# Variants of a minibinder against a DOMON domain

The target is the DOMON domain of human putative DBH-like monooxygenase protein 2.

Target sequence: NVIFLRWDFDLEAEIISFELQVRTAGWVGFGVTNRYTNVGSDLVVGGVLPNGNVYFSDQHLVEEDTLKEDGSQDAELLGLTEDAVYTTMHFSRPFRSCDPHDLDITSNTVRVLAAYG

Starting binder sequence: GILGMRELERGEDGKTARVTVTIYDDDDNVVSRTTIDVPVEADPDGDNLTVTYTQDTLRPVRDDDGRYRFEPVRILIIVLLLRFRNN

A model of the two together, with the target as the first chain:
């Protein structure tokens, strides 16, 4: 598998942006967390449907192979594309979140989750 | 920051994978390239990879005035590649 991850900070707006590129024709998921386990982690999930429409939603990991949609969304989709090789998802989120599973960007530890299907 | 990750090969029992982690600068130049062996949770339809990588980087730190500035820090980057089967 091949993955590329880019991130940038906007300190005045207190926003971090991510761009995740995964070698897949399916959906991709991305999360940053301070948890030690995968279960319970929040991800943004995006993909291009067979009809060409895109989707993007907050989800959380239930059991090691199942995602369920959340009712809240902190992330904003900036771009989502699929070509013959890669699905690329570009989104932003605020530095701070009420969700305890989100990255504390002032921390010495960054945990990044990448998923696909 | 920019990180690329590529799986090269698997161990004999499928419990490890050899992975290259490439760090790029903002001009897409390679800053470092490291090959590491990582654990794999094998399953018939796909595998999960955990890549743990330590990098010197800048982190935003909020000072007493409420402003953010960047400080050099060594941070632990953990990338989990998870594959899920859709039903």

Every structure and every effect on binding described here comes from computation, not from experiment.

## 1. R6N

R6, on the binder's first strand, only grazes target N1 and V2. If we make R6N, do we lose predicted affinity?

No, it is about the same, and the starting binder remains the working design. The shorter asparagine rests against target N1, which suggests that this position has little need of a positive charge.

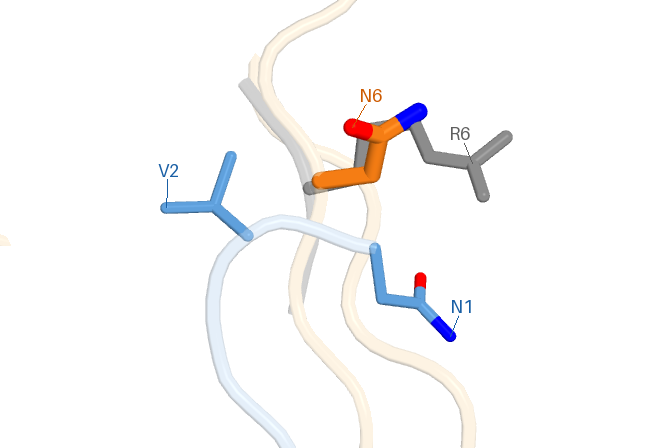
R6N beside target N1 and V2, with the old side chain in gray, the new one in orange and target residues in blue. These views use one predicted model apiece and draw its polar contacts as dashes; the text follows the consensus of the predictions, so the two can differ.

## 2. M5V

Binder M5, also on the first strand, lies against target I3 and shares a backbone hydrogen bond with it. Does M5V give the target a stronger predicted partner than the working design?

No, a roughly equivalent one, so M5 stays. Valine gives up the packing but bonds to the backbone of target V2 and I3. Such strand pairing does not require a long side chain.

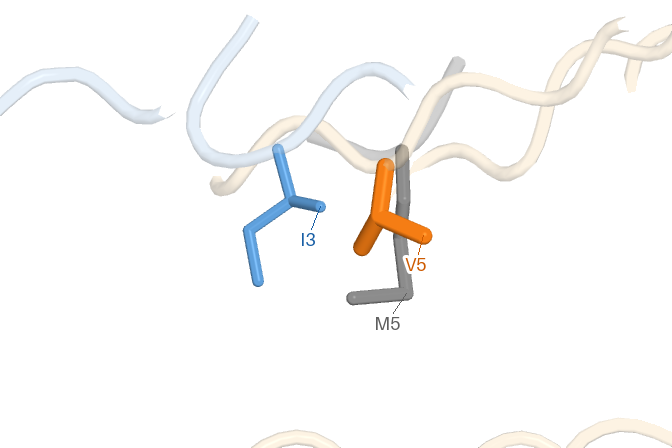
M5V next to target I3.

## 3. L80D

L80, on the binder's fifth strand, touches target N38 and L113 while pairing with the backbone of V112 and A114. Does L80D push the modelled affinity up or down?

Up, and this mutant becomes the working design. Aspartate keeps the pairing, hydrogen-bonds to target N38 and forms a salt bridge with target R111. The gain probably comes from engaging polar neighbors in ways that leucine cannot.

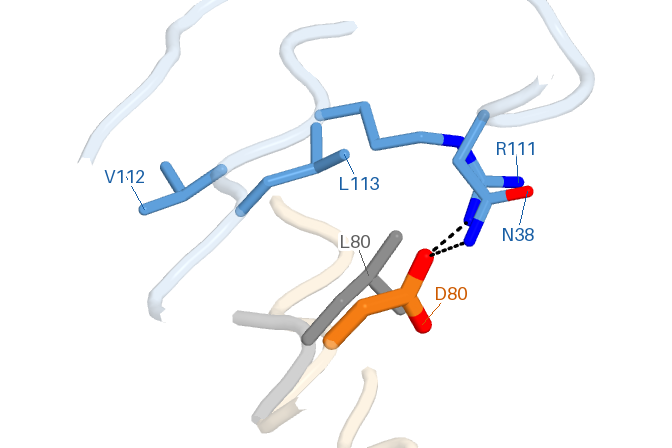
L80D among target N38, R111, V112 and L113.

## 4. R69V, I78T and L81V

On the fifth strand, binder R69 brushes target L11. Binder I78 pairs with target V110 and V112 and leans on R111, while binder L81 meets target I3, A114 and Y116. Is the target predicted to be bound less tightly after R69V, I78T and L81V?

No, about equally tightly, and none is carried forward. V69 and T78 keep the old contacts, while V81 reaches only target I3. New contacts elsewhere, such as binder L82 against target L61, may compensate.

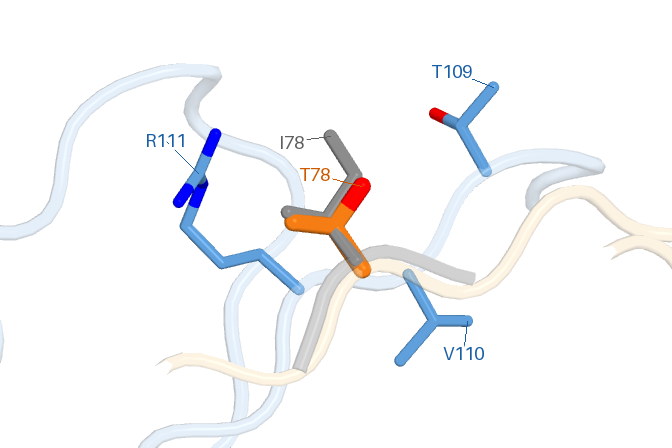
I78T with target T109, V110 and R111.

## 5. I77Y

Binder I77, on the fifth strand, makes only faint contact with target V110 and V112. If we make I77Y, do we lose computed affinity?

Yes, it falls, so I77 stays. Tyrosine reaches target W7 and V110, but binder R59 and P60 lose their packing against target T106 and F95, respectively. Making room for the ring may disturb nearby parts of the interface.

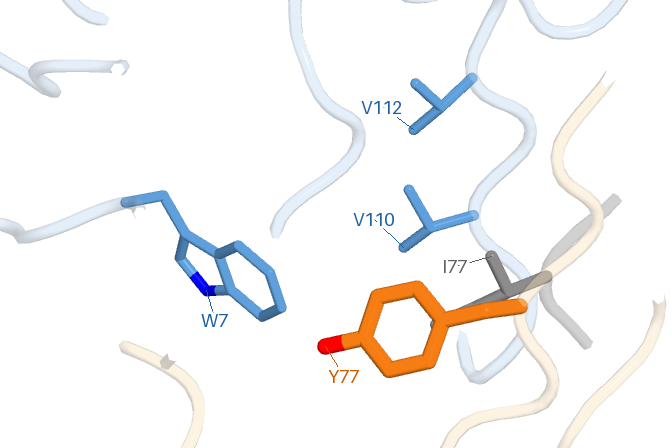
I77Y with target W7, V110 and V112.

## 6. R83L

Binder R83, late in the fifth strand, lies against target Y116. Would R83L be expected to give the target a stronger partner?

No, a far weaker one, and the working design is unchanged. The mutant cannot be placed reliably on the target, so there are no trustworthy contacts to explain the drop.

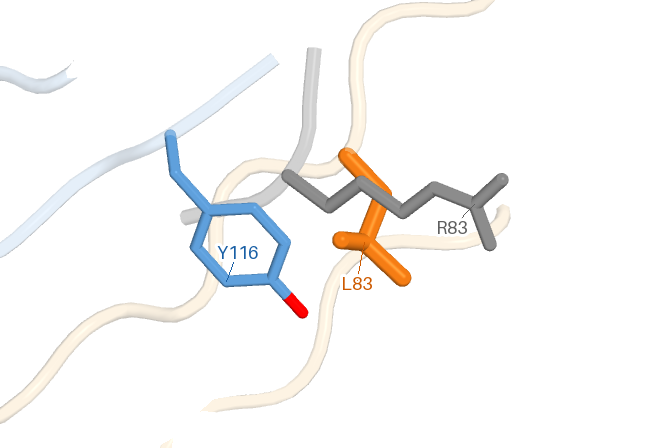
R83L and target Y116.

## 7. I78T

Binder I78 pairs with target V110 and V112 and rests on R111. In your view, does I78T alone push predicted affinity up or down?

Down, so isoleucine stays. Threonine preserves the local contacts, but the start of the binder chain pairs differently, with G1 moving from target W7 to F9. The contacts do not clearly explain why this replacement costs something alone yet is tolerated alongside R69V and L81V.

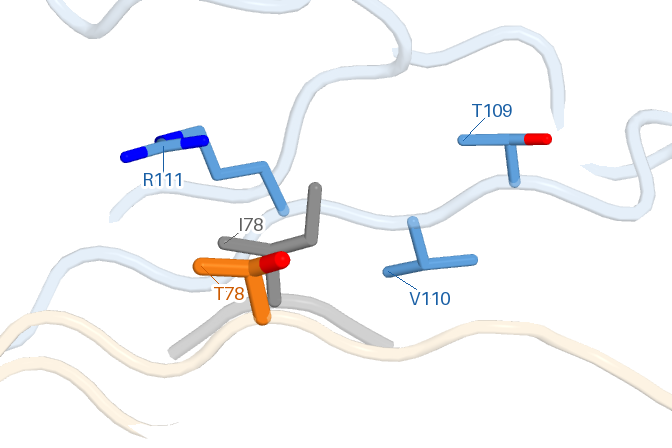
I78T beside target T109, V110 and R111.

## 8. Y24V, R59L and Y68M

Binder Y24, on the second strand, touches target F4, and binder R59, on the fourth, hydrogen-bonds to target T106 and N108. Binder Y68, on the fifth, meets target L11, E14 and F95 and hydrogen-bonds to R96. Will the modelled target be bound less tightly after Y24V, R59L and Y68M?

Yes, less tightly, and all three are dropped. V24 has no lasting contact, L59 lies against target L103, and M68 retains only target L11 and F95. Lost hydrogen bonds and aromatic packing are plausible causes, though no single replacement can be blamed.

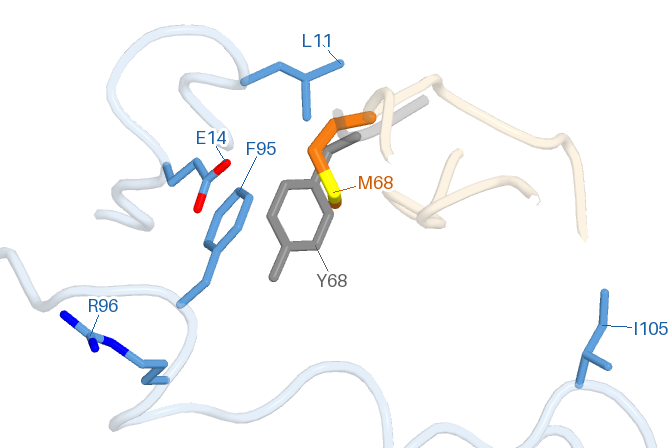
Y68M among target L11, E14, F95, R96 and I105.

## 9. E9V, G11I and D80K

Binder E9 and G11, on the first strand, have no consistent hold on the target, while binder D80 bonds to target N38 and R111. If we make E9V, G11I and D80K, do we lose predicted affinity?

No, we gain it, and this mutant becomes the working design. The pose shifts as the first strand slides six residues along its partner. Binder V9 pairs with target L5 and nestles against L5 and W7, while binder I11 pairs with target I3. Binder L3 and M5 now pair with target L11 and F9.

K80 keeps its backbone bonds but trades aspartate's polar links for contact with target L113. Valine and isoleucine favor strands, so longer pairing may drive the gain, but the three replacements are not tested separately.

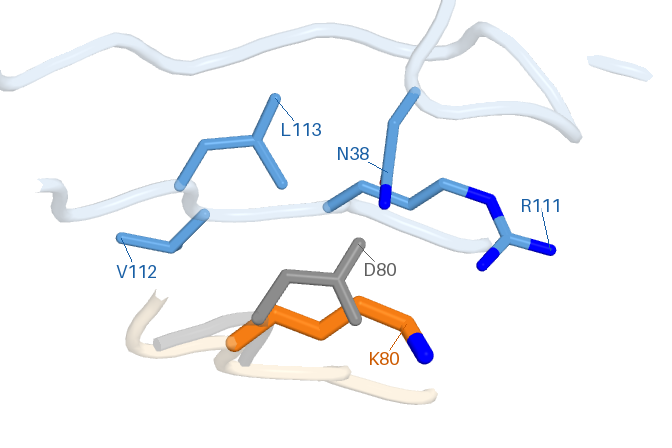
D80K among target N38, R111, V112 and L113.

## 10. L58W, K80V and L81F

Binder L58, on the fourth strand, skims target F9. Binder K80 touches target L113, and binder L81 touches target V2, A114 and Y116. Do L58W, K80V and L81F give the target a stronger computed partner?

No, a weaker one, and none is kept. W58 finds no stable contact, V80 matches lysine's contacts, and F81 meets target I3 and A114 but leaves V2 and Y116. One or both large rings may fit poorly, though the individual effects are unknown.

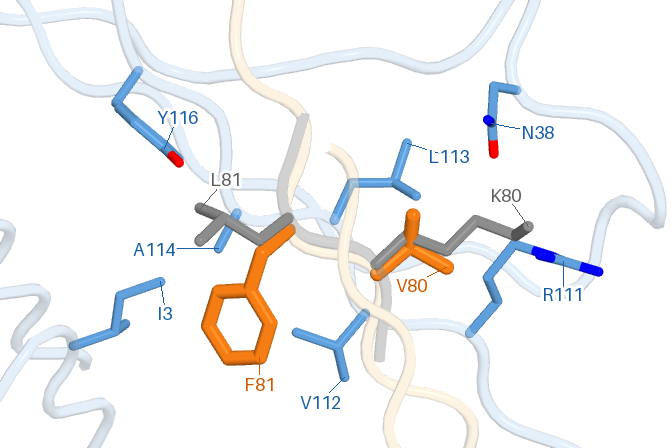
K80V and L81F with target I3, N38, R111, V112, L113, A114 and Y116.

## 11. R83L

In the shifted pose, binder R83 still rests on target Y116. Does R83L push the modelled affinity of this working design up or down?

Neither direction, it seems, and R83 stays. Leucine maintains the contact with target Y116. The large drop in mutant 6 therefore seems to depend on the surrounding design rather than on a strict need for arginine.

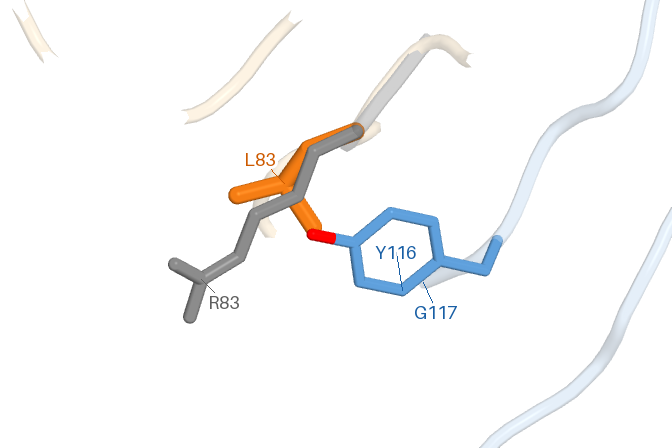
R83L beside target Y116 and G117.

## 12. M5V

Binder M5 now pairs with the backbone of target F9 and also packs against it. Is the target expected to be bound less tightly after M5V?

No, slightly more tightly, and V5 joins the working design. The backbone bond survives without the packing, and binder L3 picks up target E12. Valine's preference for strands may help in this alignment, although it brings no clear benefit in that of mutant 2.

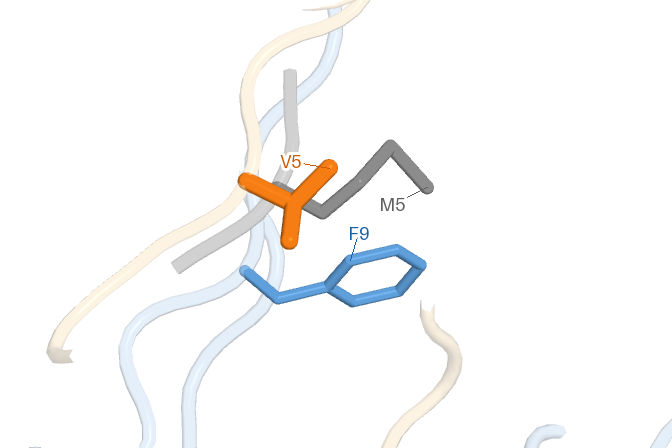
M5V next to target F9.

## 13. L3R

Binder L3, early in the first strand, pairs with target L11 and touches E12. If we make L3R, do we lose computed affinity?

No, it is roughly kept, and L3 stays. Arginine holds both contacts and adds a salt bridge to target D10. Lost packing elsewhere, including binder V9 against target W7, may cancel the benefit.

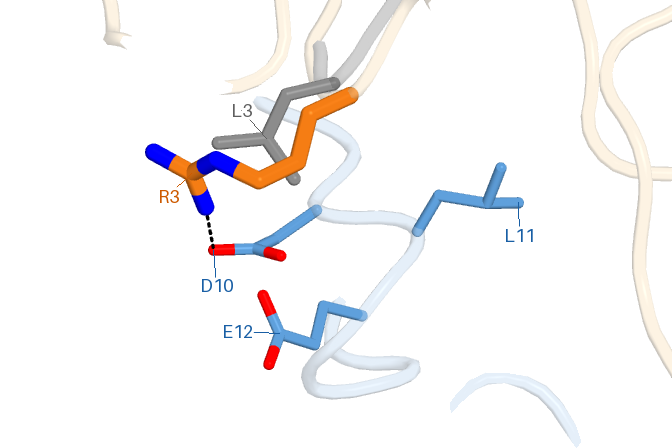
L3R with target D10, L11 and E12.

## 14. E7Q

Binder E7, midway along the first strand, holds target W7 through backbone pairing, packing and a further hydrogen bond. Does E7Q give the target a stronger predicted partner?

No, a comparable one, so E7 stays. Glutamine keeps the pairing and packing without the extra bond, suggesting that neither that bond nor the negative charge is essential.

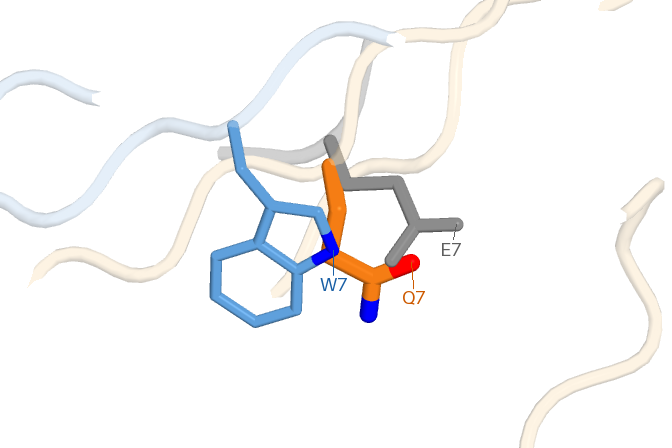
E7Q next to target W7.

## 15. K80R

Binder K80 pairs with target V112 and A114 and lies along L113. Which way would you expect K80R to push modelled affinity?

Neither way, it seems, and K80 stays. Arginine makes the same contacts, probably because both residues offer a long hydrocarbon stem with a positive tip.

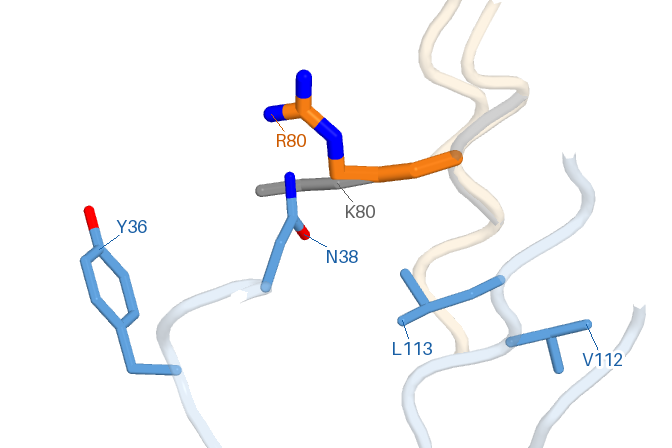
K80R among target Y36, N38, V112 and L113.

## 16. L81V

Binder L81 sits among target I3, A114 and Y116. Is the target predicted to be held less tightly after L81V?

No, about as tightly, and the working design keeps L81. Valine loses target A114 but still reaches I3 and Y116, so a smaller aliphatic side chain appears sufficient.

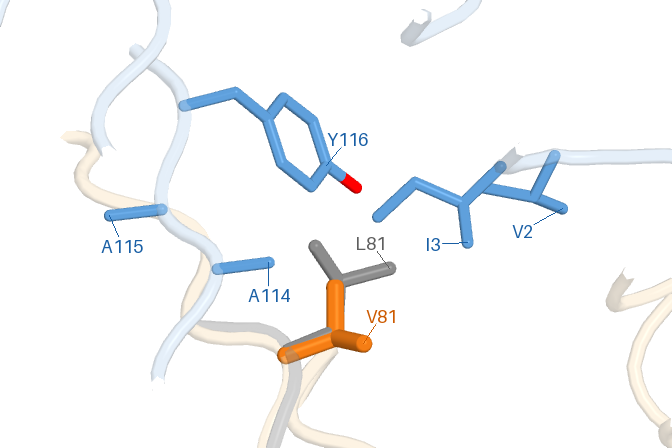
L81V with target V2, I3, A114, A115 and Y116.

## 17. V9L, I11N and L81N

Binder V9 and I11 pair with target L5 and I3, and their side chains together cover target I3, L5 and W7. Binder L81 meets target I3, A114 and Y116. If we make V9L, I11N and L81N, do we lose predicted affinity?

Yes, it falls sharply, and none is carried forward. The binder takes a different pose in which L9 and N11 have no persistent target contact, while N81 touches target Y116 and hydrogen-bonds to its backbone. Removing two beta-branched residues and putting polar groups by a hydrophobic patch probably undermines the first strand's pairing, though each replacement's share is unknown.

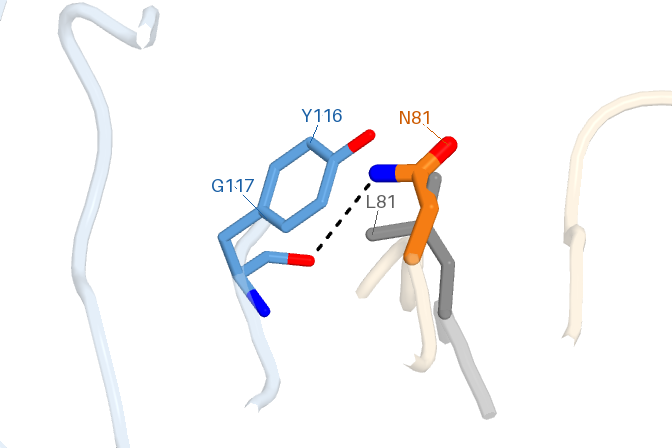
L81N near target Y116 and G117, with the old binder laid onto the new pose.

## 18. F84R

Binder F84, on the fifth strand, sits against target W27, L61, D65 and A115 and pairs with Y116. Does F84R give the target a stronger computed partner than the working design?

No, a weaker one, so F84 stays. Arginine adds a hydrogen bond to the backbone of target D65 but loses L61 and A115. This largely hydrophobic site seems better filled by a ring than by a flexible, charged chain.

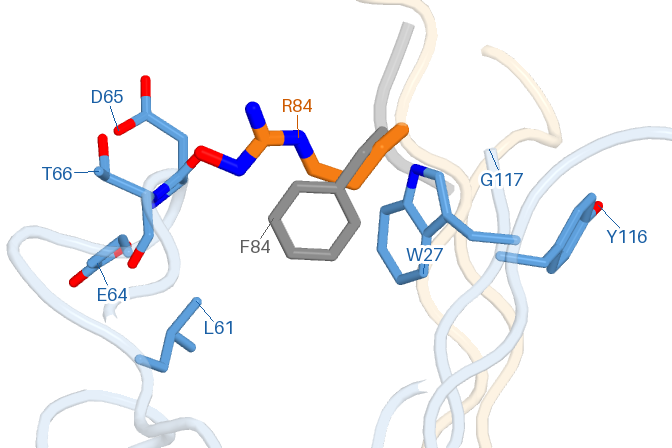
F84R among target W27, L61, E64, D65, T66, Y116 and G117.

## The final design

Mutant 12 is the best overall, with predicted binding far better than that of the start. It differs from the starting binder by M5V, E9V, G11I and L80K.

Final binder sequence: GILGVRELVRIEDGKTARVTVTIYDDDDNVVSRTTIDVPVEADPDGDNLTVTYTQDTLRPVRDDDGRYRFEPVRILIIVKLLRFRNN

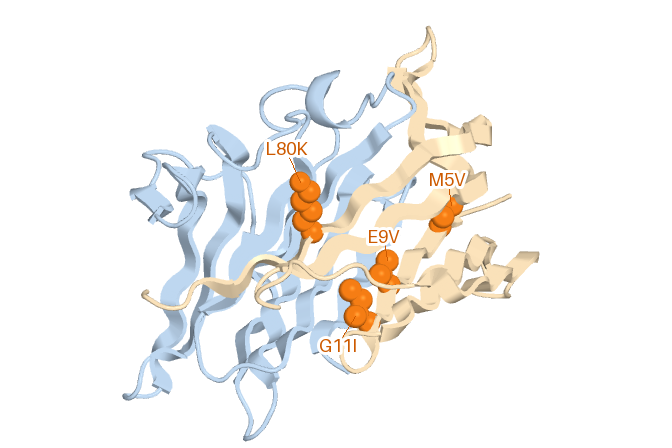
The final complex, with the target in pale blue, the binder in pale orange and side chains that differ from the start as orange spheres.

## What this target wants from a binder

The predictions favor backbone pairing along two target strands. Binder positions 3, 5, 7, 9 and 11 pair with target L11, F9, W7, L5 and I3, while binder positions 76, 78, 80, 82 and 84 follow the target from N108 to Y116.

On the binder's first strand, they favor beta-branched hydrophobic residues at 9 and 11, though these are only tested in combination, and slightly favor valine at 5. On the fifth, they favor isoleucine at 77 and 78, leucine or valine at 81, and phenylalanine at 84. Binder position 80 has options: aspartate engages target N38 and R111 in the earlier pose, while lysine and arginine serve about equally in the later one. Arginine is the safer choice at 83, where tolerance of leucine depends on the rest of the binder.

The predictions argue against tyrosine at binder position 77, arginine at 84, and shrinking Y24, R59 and Y68 together. They also disfavor the combinations that put large rings at 58 and 81 or asparagines at 11 and 81. An added salt bridge or hydrogen bond does not reliably raise predicted affinity, so preserve the strand pairing and its hydrophobic packing first.